# Recognition of a ribonuclease P protein by a nanobody

A tyrosine on one strand of the target lay within reach of all three binding loops of the starting nanobody. The target was the protein component of ribonuclease P from Bacteria candidate phyla.

Target sequence: MLQKRYRLPPRLFNYIYDKGKKFRNEYGMLIATSYSSDITPKFGFVVSKKIGDAPDRHRMTRLLRVIVHESIEEFDLKDNGYIYEYIAFRFCDDYHELKKSFQKLLKKSIEYEKSNTLDN

Starting nanobody: QVQLVESGGGLVQAGGSLKVSCAASGRTLGNRPVAWFRQAPGKEREFVSGIVGSDGTKYADSVKGRFTISRDNTKNTVSLQMDSLKPEDTAVYYCAAQRPFGGSISNPDNHAYWGQGTQVTVSS

In silico complex, binder last:
């Protein structure tokens, strides 16, 4: 279960969406940005009504919370200073498939190196 | 490629102050994580302080209240103000930086870019 300190406050969802770097695949989009007051990572999930009915949405959100809890350890994200929003594009209740898809987006974010040279 | 160069090391009396700076070239640091590590002779490299974004900071317990990390993106630098220095602070101080969306700032393995180090010596 994802500890409360790692949960994204509701007020920050729009901030991340507007300011963050977006990484997407066919299952969803992971959006990340730095947040200046706390280096504890925070994760929020958007599983809208178009994904499924309320029981299905709640089940998918619970799976995502487990996956993030595991990913914080596996990817060494504790105290990394980033806040994240995951937006689901489709329903998935298969733990292994959802984890694989989510962690591919995390890997994309970790491997990202933007060009900020003066020539760019 | 981010190239990091430390400066500002030297010899200082115990209780004194020193500021070390890390200047980046090749790319801007922006909001990417940057950390200071140090290594004394015969000891393992240890985390000192790190910054993510403009003011997300972390300090090792041994330096809390004495050291202050700051970022100046107009100069593309990260600095460590070291006050109330003690002989046990004597070490080579290294600046390190991560890619923009990296891992825990205190883990040296998460830092992709490293400077050459600057010597800080605190005499009794």
């Amino acid at each position: 279960m994802l500890q409360k300190r790692y949960r994204l406050p509701p007020r920050l969802f729009n901030y991340i969406y507007d300011k963050g770097k977006k990484f997407r695949n066919e299952y969803g989009m992971l959006i990340a940005t730095s947040y200046s007051s706390d280096i504890t990572p925070k994760f929020g999930f958007v599983v809208s009504k178009k994904i499924g009915d309320a029981p299905d949405r709640h089940r998918m959100t619970r799976l995502l919370r487990v996956i993030v809890h595991e990913s914080i350890e596996e990817f060494d994200l504790k105290d990394n200073g980033y806040i994240y929003e995951y937006i689901a594009f489709r329903f998935c209740d298969d733990y292994h498939e959802l984890k694989k898809s989510f962690q591919k987006l995390l890997k994309k974010s970790i491997e990202y190196e933007k060009s900020n040279t003066l020539d760019n | 490629q981010v190239q990091l160069v430390e400066s500002g090391g030297g010899l200082v009396q115990a209780g004194g102050s020193l500021k070390v700076s890390c200047a980046a070239s090749g790319r801007t640091l922006g909001n990417r994580p940057v950390a200071w590590f140090r290594q004394a002779p015969g000891k393992e490299r240890e985390f000192v302080s790190g910054i993510v974004g403009s003011d997300g900071t972390k300090y090792a317990d041994s330096v809390k209240g004495r050291f202050t990390i700051s970022r100046d993106n107009t100069k593309n630098t990260v600095s460590l103000q070291m006050d109330s220095l003690k002989p046990e602070d004597t070490a080579v101080y290294y600046c390190a930086a991560q890619r923009p969306f990296g891992g825990s700032i205190s883990n040296p393995d998460n830092h992709a870019y490293w400077g050459q180090g600057t010597q800080v010596t605190v005499s009794s």

That tyrosine was Y82, with each chain numbered sequentially rather than by an antibody scheme. The site also offered the rings of F23 and Y112 and the acidic D76, D79 and E113. All structures and binding effects were computed, not measured. Below, edited residues belong to the binder and their contact partners to the target, and the reference is the best design at that point.

1. The first mutant combined V52A/S104N/H111Y. V52 in CDR2 lay against G81 and Y82, S104 in CDR3 hydrogen-bonded to the backbones of D76 and K78, and H111 had no stable partner. Predicted binding was better than at the start, and this mutant became the reference. N104 added a hydrogen bond to D76 and packing against K78. A52 made only light contact, but binder G53 and S54 now reached target S34, S37 and D38, perhaps because CDR2 could settle closer. No edit could be credited alone.

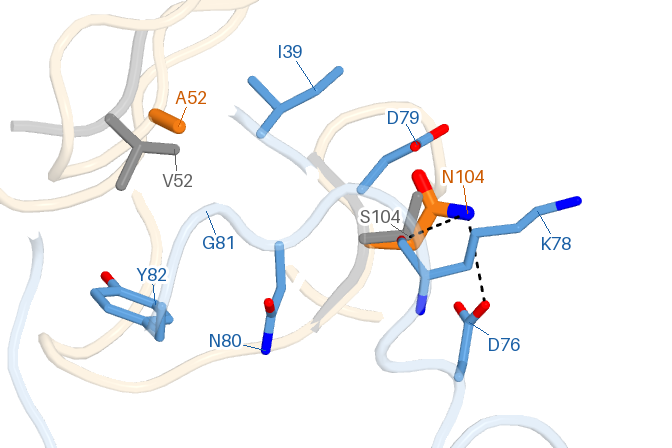
S104N and V52A near target I39, D76, K78 and Y82, with old side chains gray, new ones orange and target residues blue. Throughout, dashed lines are the polar contacts of just the one model drawn; the discussion ignores those that don't recur across predictions.

2. F101W enlarged the CDR3 ring that sat among K21, F23, A32, Y82, S109 and Y112. Relative to the reference, the modelled interaction was far weaker. No reliable pose emerged, suggesting that this largely nonpolar pocket did not accommodate an indole.

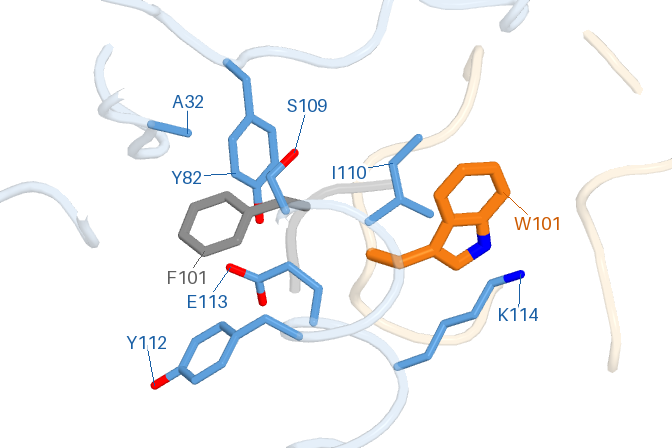
F101W among target A32, Y82, S109 and Y112.

3. Y113R replaced a CDR3 tyrosine that hydrogen-bonded to target E113. For this mutant, predicted affinity fell sharply. Despite its complementary charge, arginine found no lasting partner, and the contacts of binder G53 and S54 disappeared. Geometry probably mattered more than charge here.

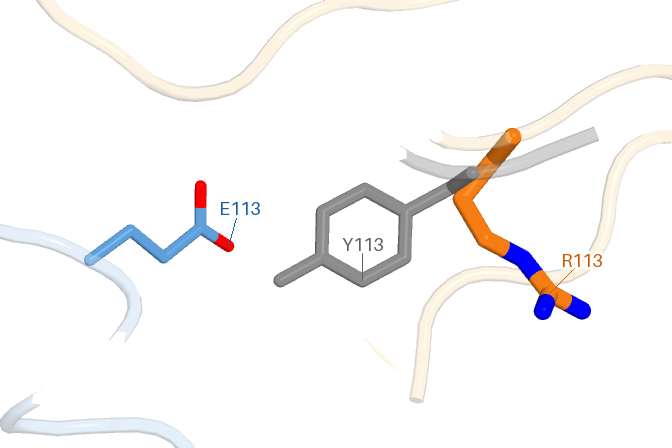
Y113R beside target E113.

4. N31W/G56H/K58N spanned CDR1 and CDR2. N31 had grazed S34, Y82 and K114, G56 had grazed S37 and I39, and K58 had rested on I39 while forming a salt bridge with D79. In silico, the edits lowered affinity greatly. The binder could not be placed with confidence, and either added bulk or the lost charge pair might have been responsible.

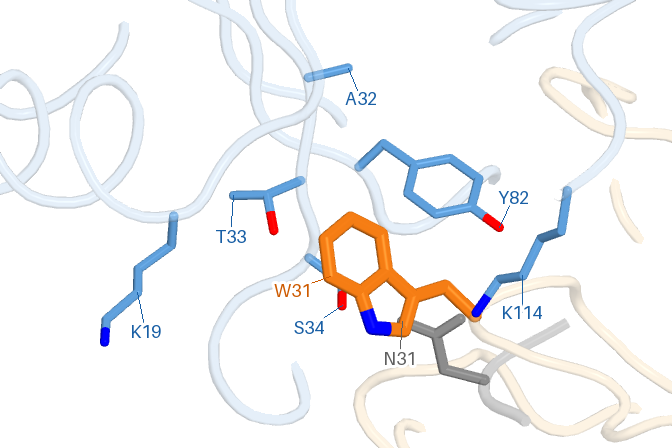
N31W, superimposed on the reference pose, near target S34, Y82 and K114.

5. Y113L put an aliphatic side chain in place of the phenol bonded to target E113. Here, computed binding became much worse. Leucine made no steady contact, and although binder R99 now leaned on E113, binder R32 lost its salt bridge there. Together with Y113R, this suggested a need for tyrosine's well-placed hydroxyl.

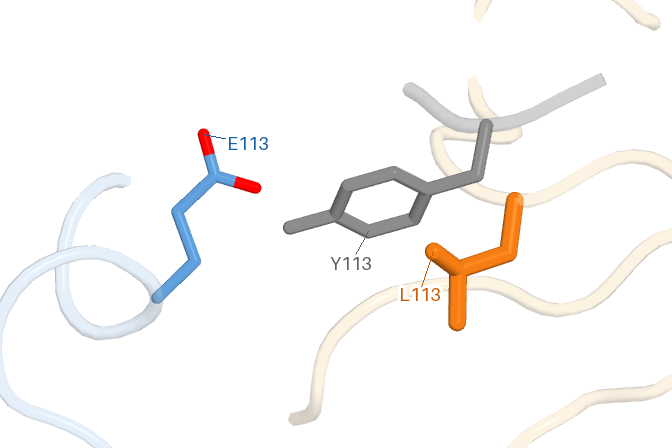
Y113L beside target E113.

6. G53I added a branched side chain where the CDR2 backbone hydrogen-bonded to S34. Set against the reference, the mutant was predicted to be far worse. Its pose was uncertain, plausibly because so close a backbone approach left no room for isoleucine.

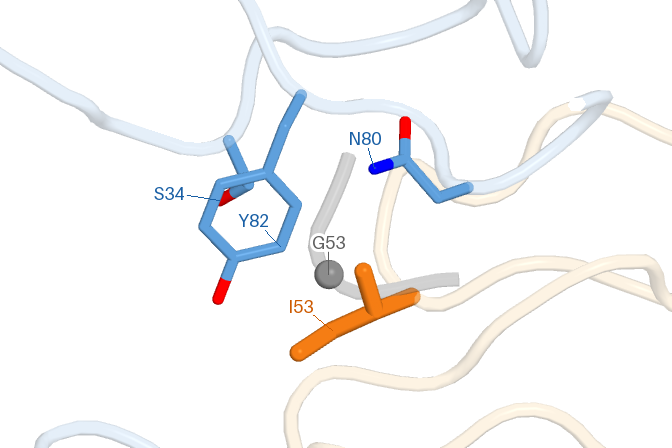
G53I near target S34, N80 and Y82.

7. N104H exchanged the asparagine that packed against and hydrogen-bonded to D76 and K78. Relative to the reference, it made the predicted interaction much weaker. No dependable complex resulted. Serine and asparagine had both fitted here, so the imidazole may have been too bulky for this target loop.

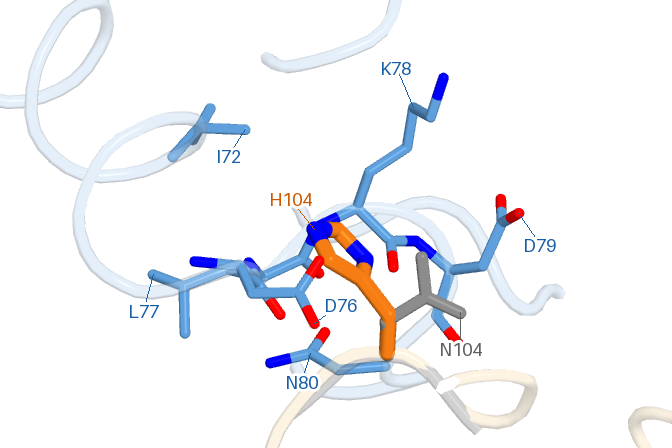
N104H, superimposed on the reference pose, near target D76, K78 and N80.

8. R99L/N110G/Y113R altered CDR3, where R99 lay against E111, N110 hydrogen-bonded to D76, and Y113 to E113. For this combination, expected affinity dropped steeply. L99 only brushed T117, while G110 and R113 held nothing. The pose shifted, separating binder R32 from target E113 and binder P33 from target Y82. The original polar contacts had probably helped orient the nanobody, although Y113R was already costly alone.

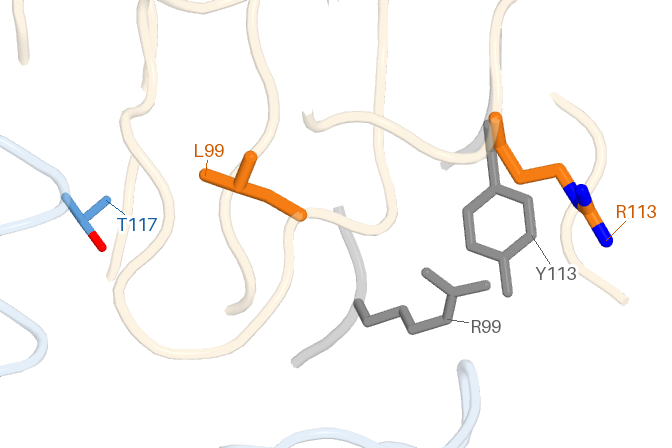
R99L and Y113R with target T117, the reference binder superimposed on the new pose.

9. G103L changed a CDR3 glycine that lightly touched D76, D79 and N80. In silico, it reduced affinity by a wide margin. Leucine gained packing against target I110, but binder G53 and S54 lost their hold. A local hydrophobic gain apparently came at the expense of CDR2's fit.

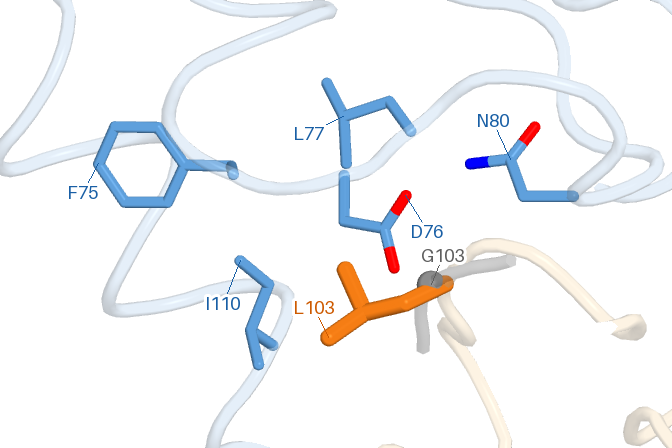
G103L near target D76, N80 and I110.

10. D55E/G103E/Y113H changed D55 in CDR2, which skimmed S36 and S37, along with G103 near D76 and the tyrosine bonded to E113. With these edits, modelled binding got much worse. No pose was well defined. A carboxylate at binder position 103 could have been repelled by target D76 and D79, though its effect was not isolated.

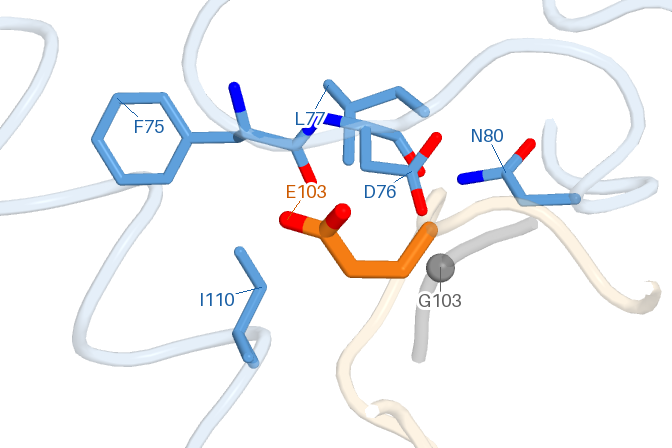
G103E, superimposed on the reference pose, near target D76, N80 and I110.

11. F101R introduced a charge where phenylalanine had nestled against F23, Y82 and Y112. Compared with the reference, the prediction was far worse. The binder found no convincing placement, probably because burying a guanidinium group among nonpolar side chains and near target K21 was costly.

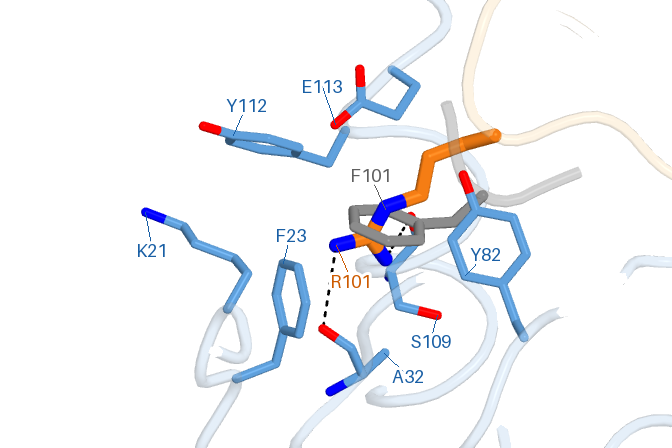
F101R among target K21, F23, Y82 and Y112.

12. G102F placed a ring on the CDR3 glycine whose backbone bonded to N80. Relative to the reference, the computed interaction weakened greatly. New contacts could not be assigned, but the loop probably needed glycine's small size or conformational freedom.

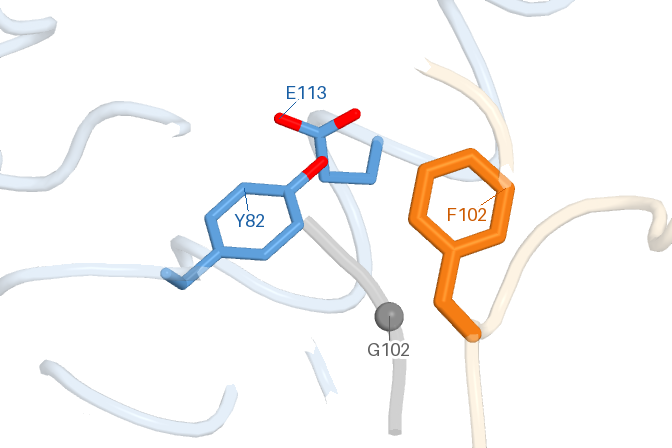
G102F near target Y82 and E113.

13. F101P substituted proline for the ring in the pocket lined by F23, A32 and Y82. For this mutant, predicted affinity fell far below the reference. No reliable pose remained. Proline would be expected both to underfill the pocket and to constrain the loop's backbone.

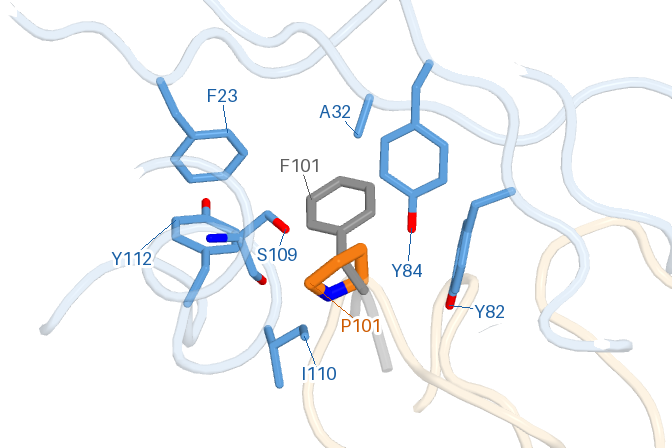
F101P, superimposed on the reference pose, among target F23, A32, Y82 and Y112.

14. D55Y/G56Q/I105R enlarged the CDR2 residues that skirted S36, S37 and I39, and replaced a CDR3 residue paired with D79 backbone to backbone. In silico, the edits cut affinity severely. The binding geometry was unresolved, so no contact explained the loss.

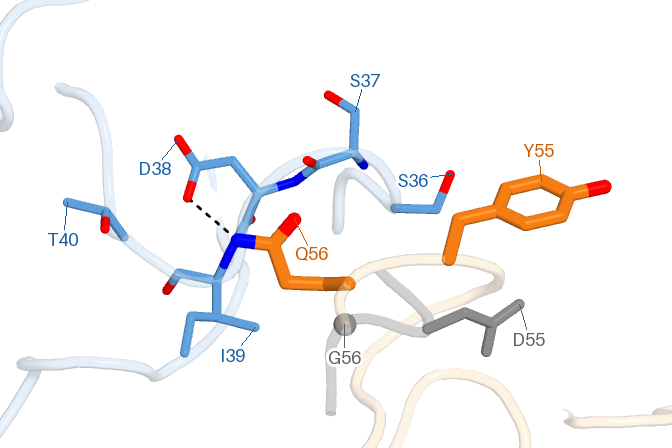
G56Q and D55Y near target S36, S37, D38 and I39.

15. D55L/G56K/G103A changed only residues in glancing contact, D55 and G56 near S37 and G103 near D76 and N80. In this case, expected binding became far worse. No trustworthy pose was found. The glycines may have mattered more for loop shape than for contact, though D55L could have contributed.

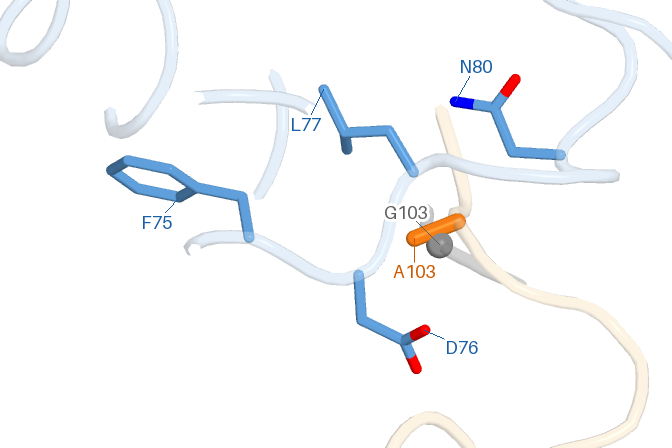
G103A, superimposed on the reference pose, near target F75, D76, L77 and N80.

16. R32N/P100Y/I105Y replaced the CDR1 arginine salt-bridged to E113, the CDR3 proline resting on Y112 and E113, and the backbone partner of D79. Against the reference, modelled binding was much poorer. The complex was ill defined, conceivably because a charge pair and a loop-stiffening residue were removed together.

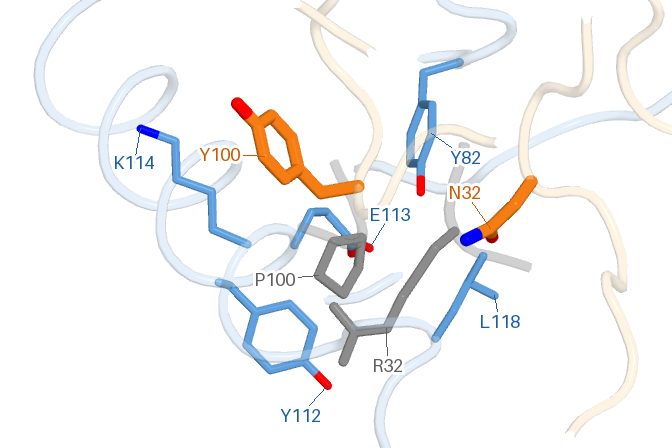
P100Y and R32N near target Y82, Y112 and E113.

17. S54G removed a CDR2 side chain that lay against S37 and G81 and hydrogen-bonded to the backbone of D38. Relative to the reference, the predicted interaction was stronger, and the edit was kept. G54 itself only brushed S34. However, binder G53 now paired with the backbone of N80 instead of bonding to S34, binder A52 packed against I39, and the backbone of binder N31 bonded to Y82. Glycine probably let the loop seat more favorably.

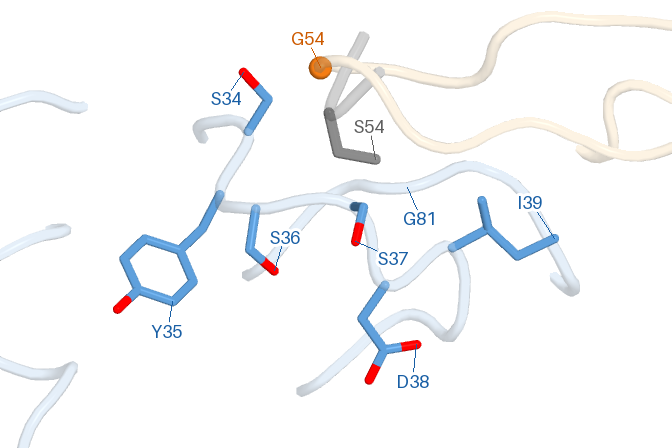
S54G near target S34, S37, D38 and G81.

18. G54L/P100K/N110H changed the new glycine beside S34, the proline that touched Y112 and E113 and bonded through its backbone to Y82, and an asparagine bonded to D76. For this mutant, computed affinity fell far below the new reference. Its pose was indeterminate, leaving crowding, altered loop shape and a lost hydrogen bond all possible.

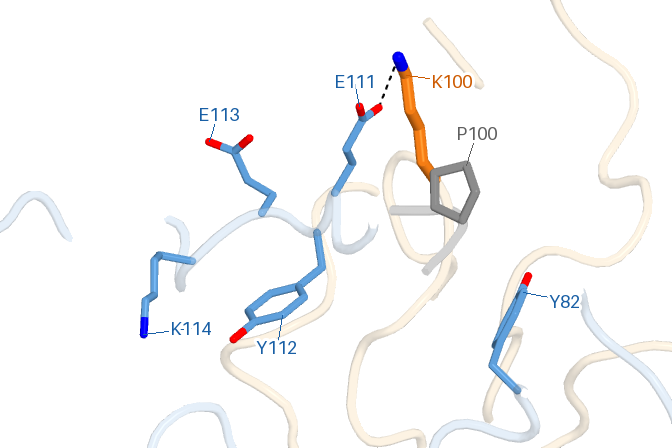
P100K near target Y82, Y112 and E113.

The best design overall was mutant 17, which carried V52A/S54G/S104N/H111Y. It had a confidently modelled interface and was predicted to bind better than the start.

Final nanobody: QVQLVESGGGLVQAGGSLKVSCAASGRTLGNRPVAWFRQAPGKEREFVSGIAGGDGTKYADSVKGRFTISRDNTKNTVSLQMDSLKPEDTAVYYCAAQRPFGGNISNPDNYAYWGQGTQVTVSS

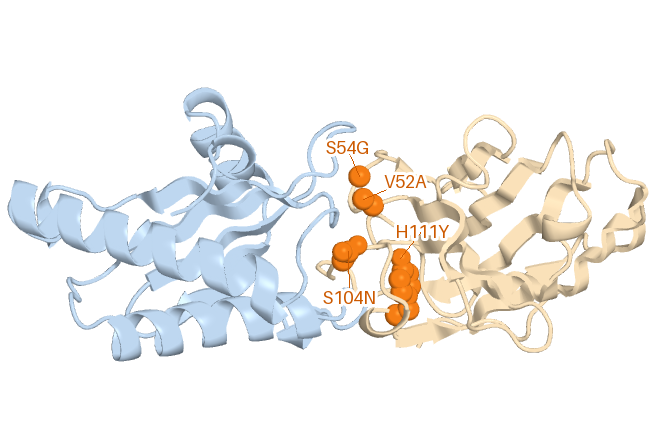
The whole final complex, with the target pale blue, the binder pale orange and side chains that differ from the start as orange spheres.

The predictions favored a binder with phenylalanine at position 101, filling the pocket around target F23, Y82 and Y112, where tryptophan, arginine and proline each did far worse. They also favored well-placed polar partners for the target's acids: binder R27, R32 and Y113 for E113, binder N104, N107 and N110 for D76, and binder K58 for D79. Of these, only Y113 and N104 were tested by single edits.

Where the loops ran close to the target, the predictions preferred glycine, at binder positions 53, 54, 102 and 103. Support for binder A52 and P100 came only from combined edits. The changes to avoid were bulk in those turns, charge in the aromatic pocket and loss of the tyrosine that bonded to target E113.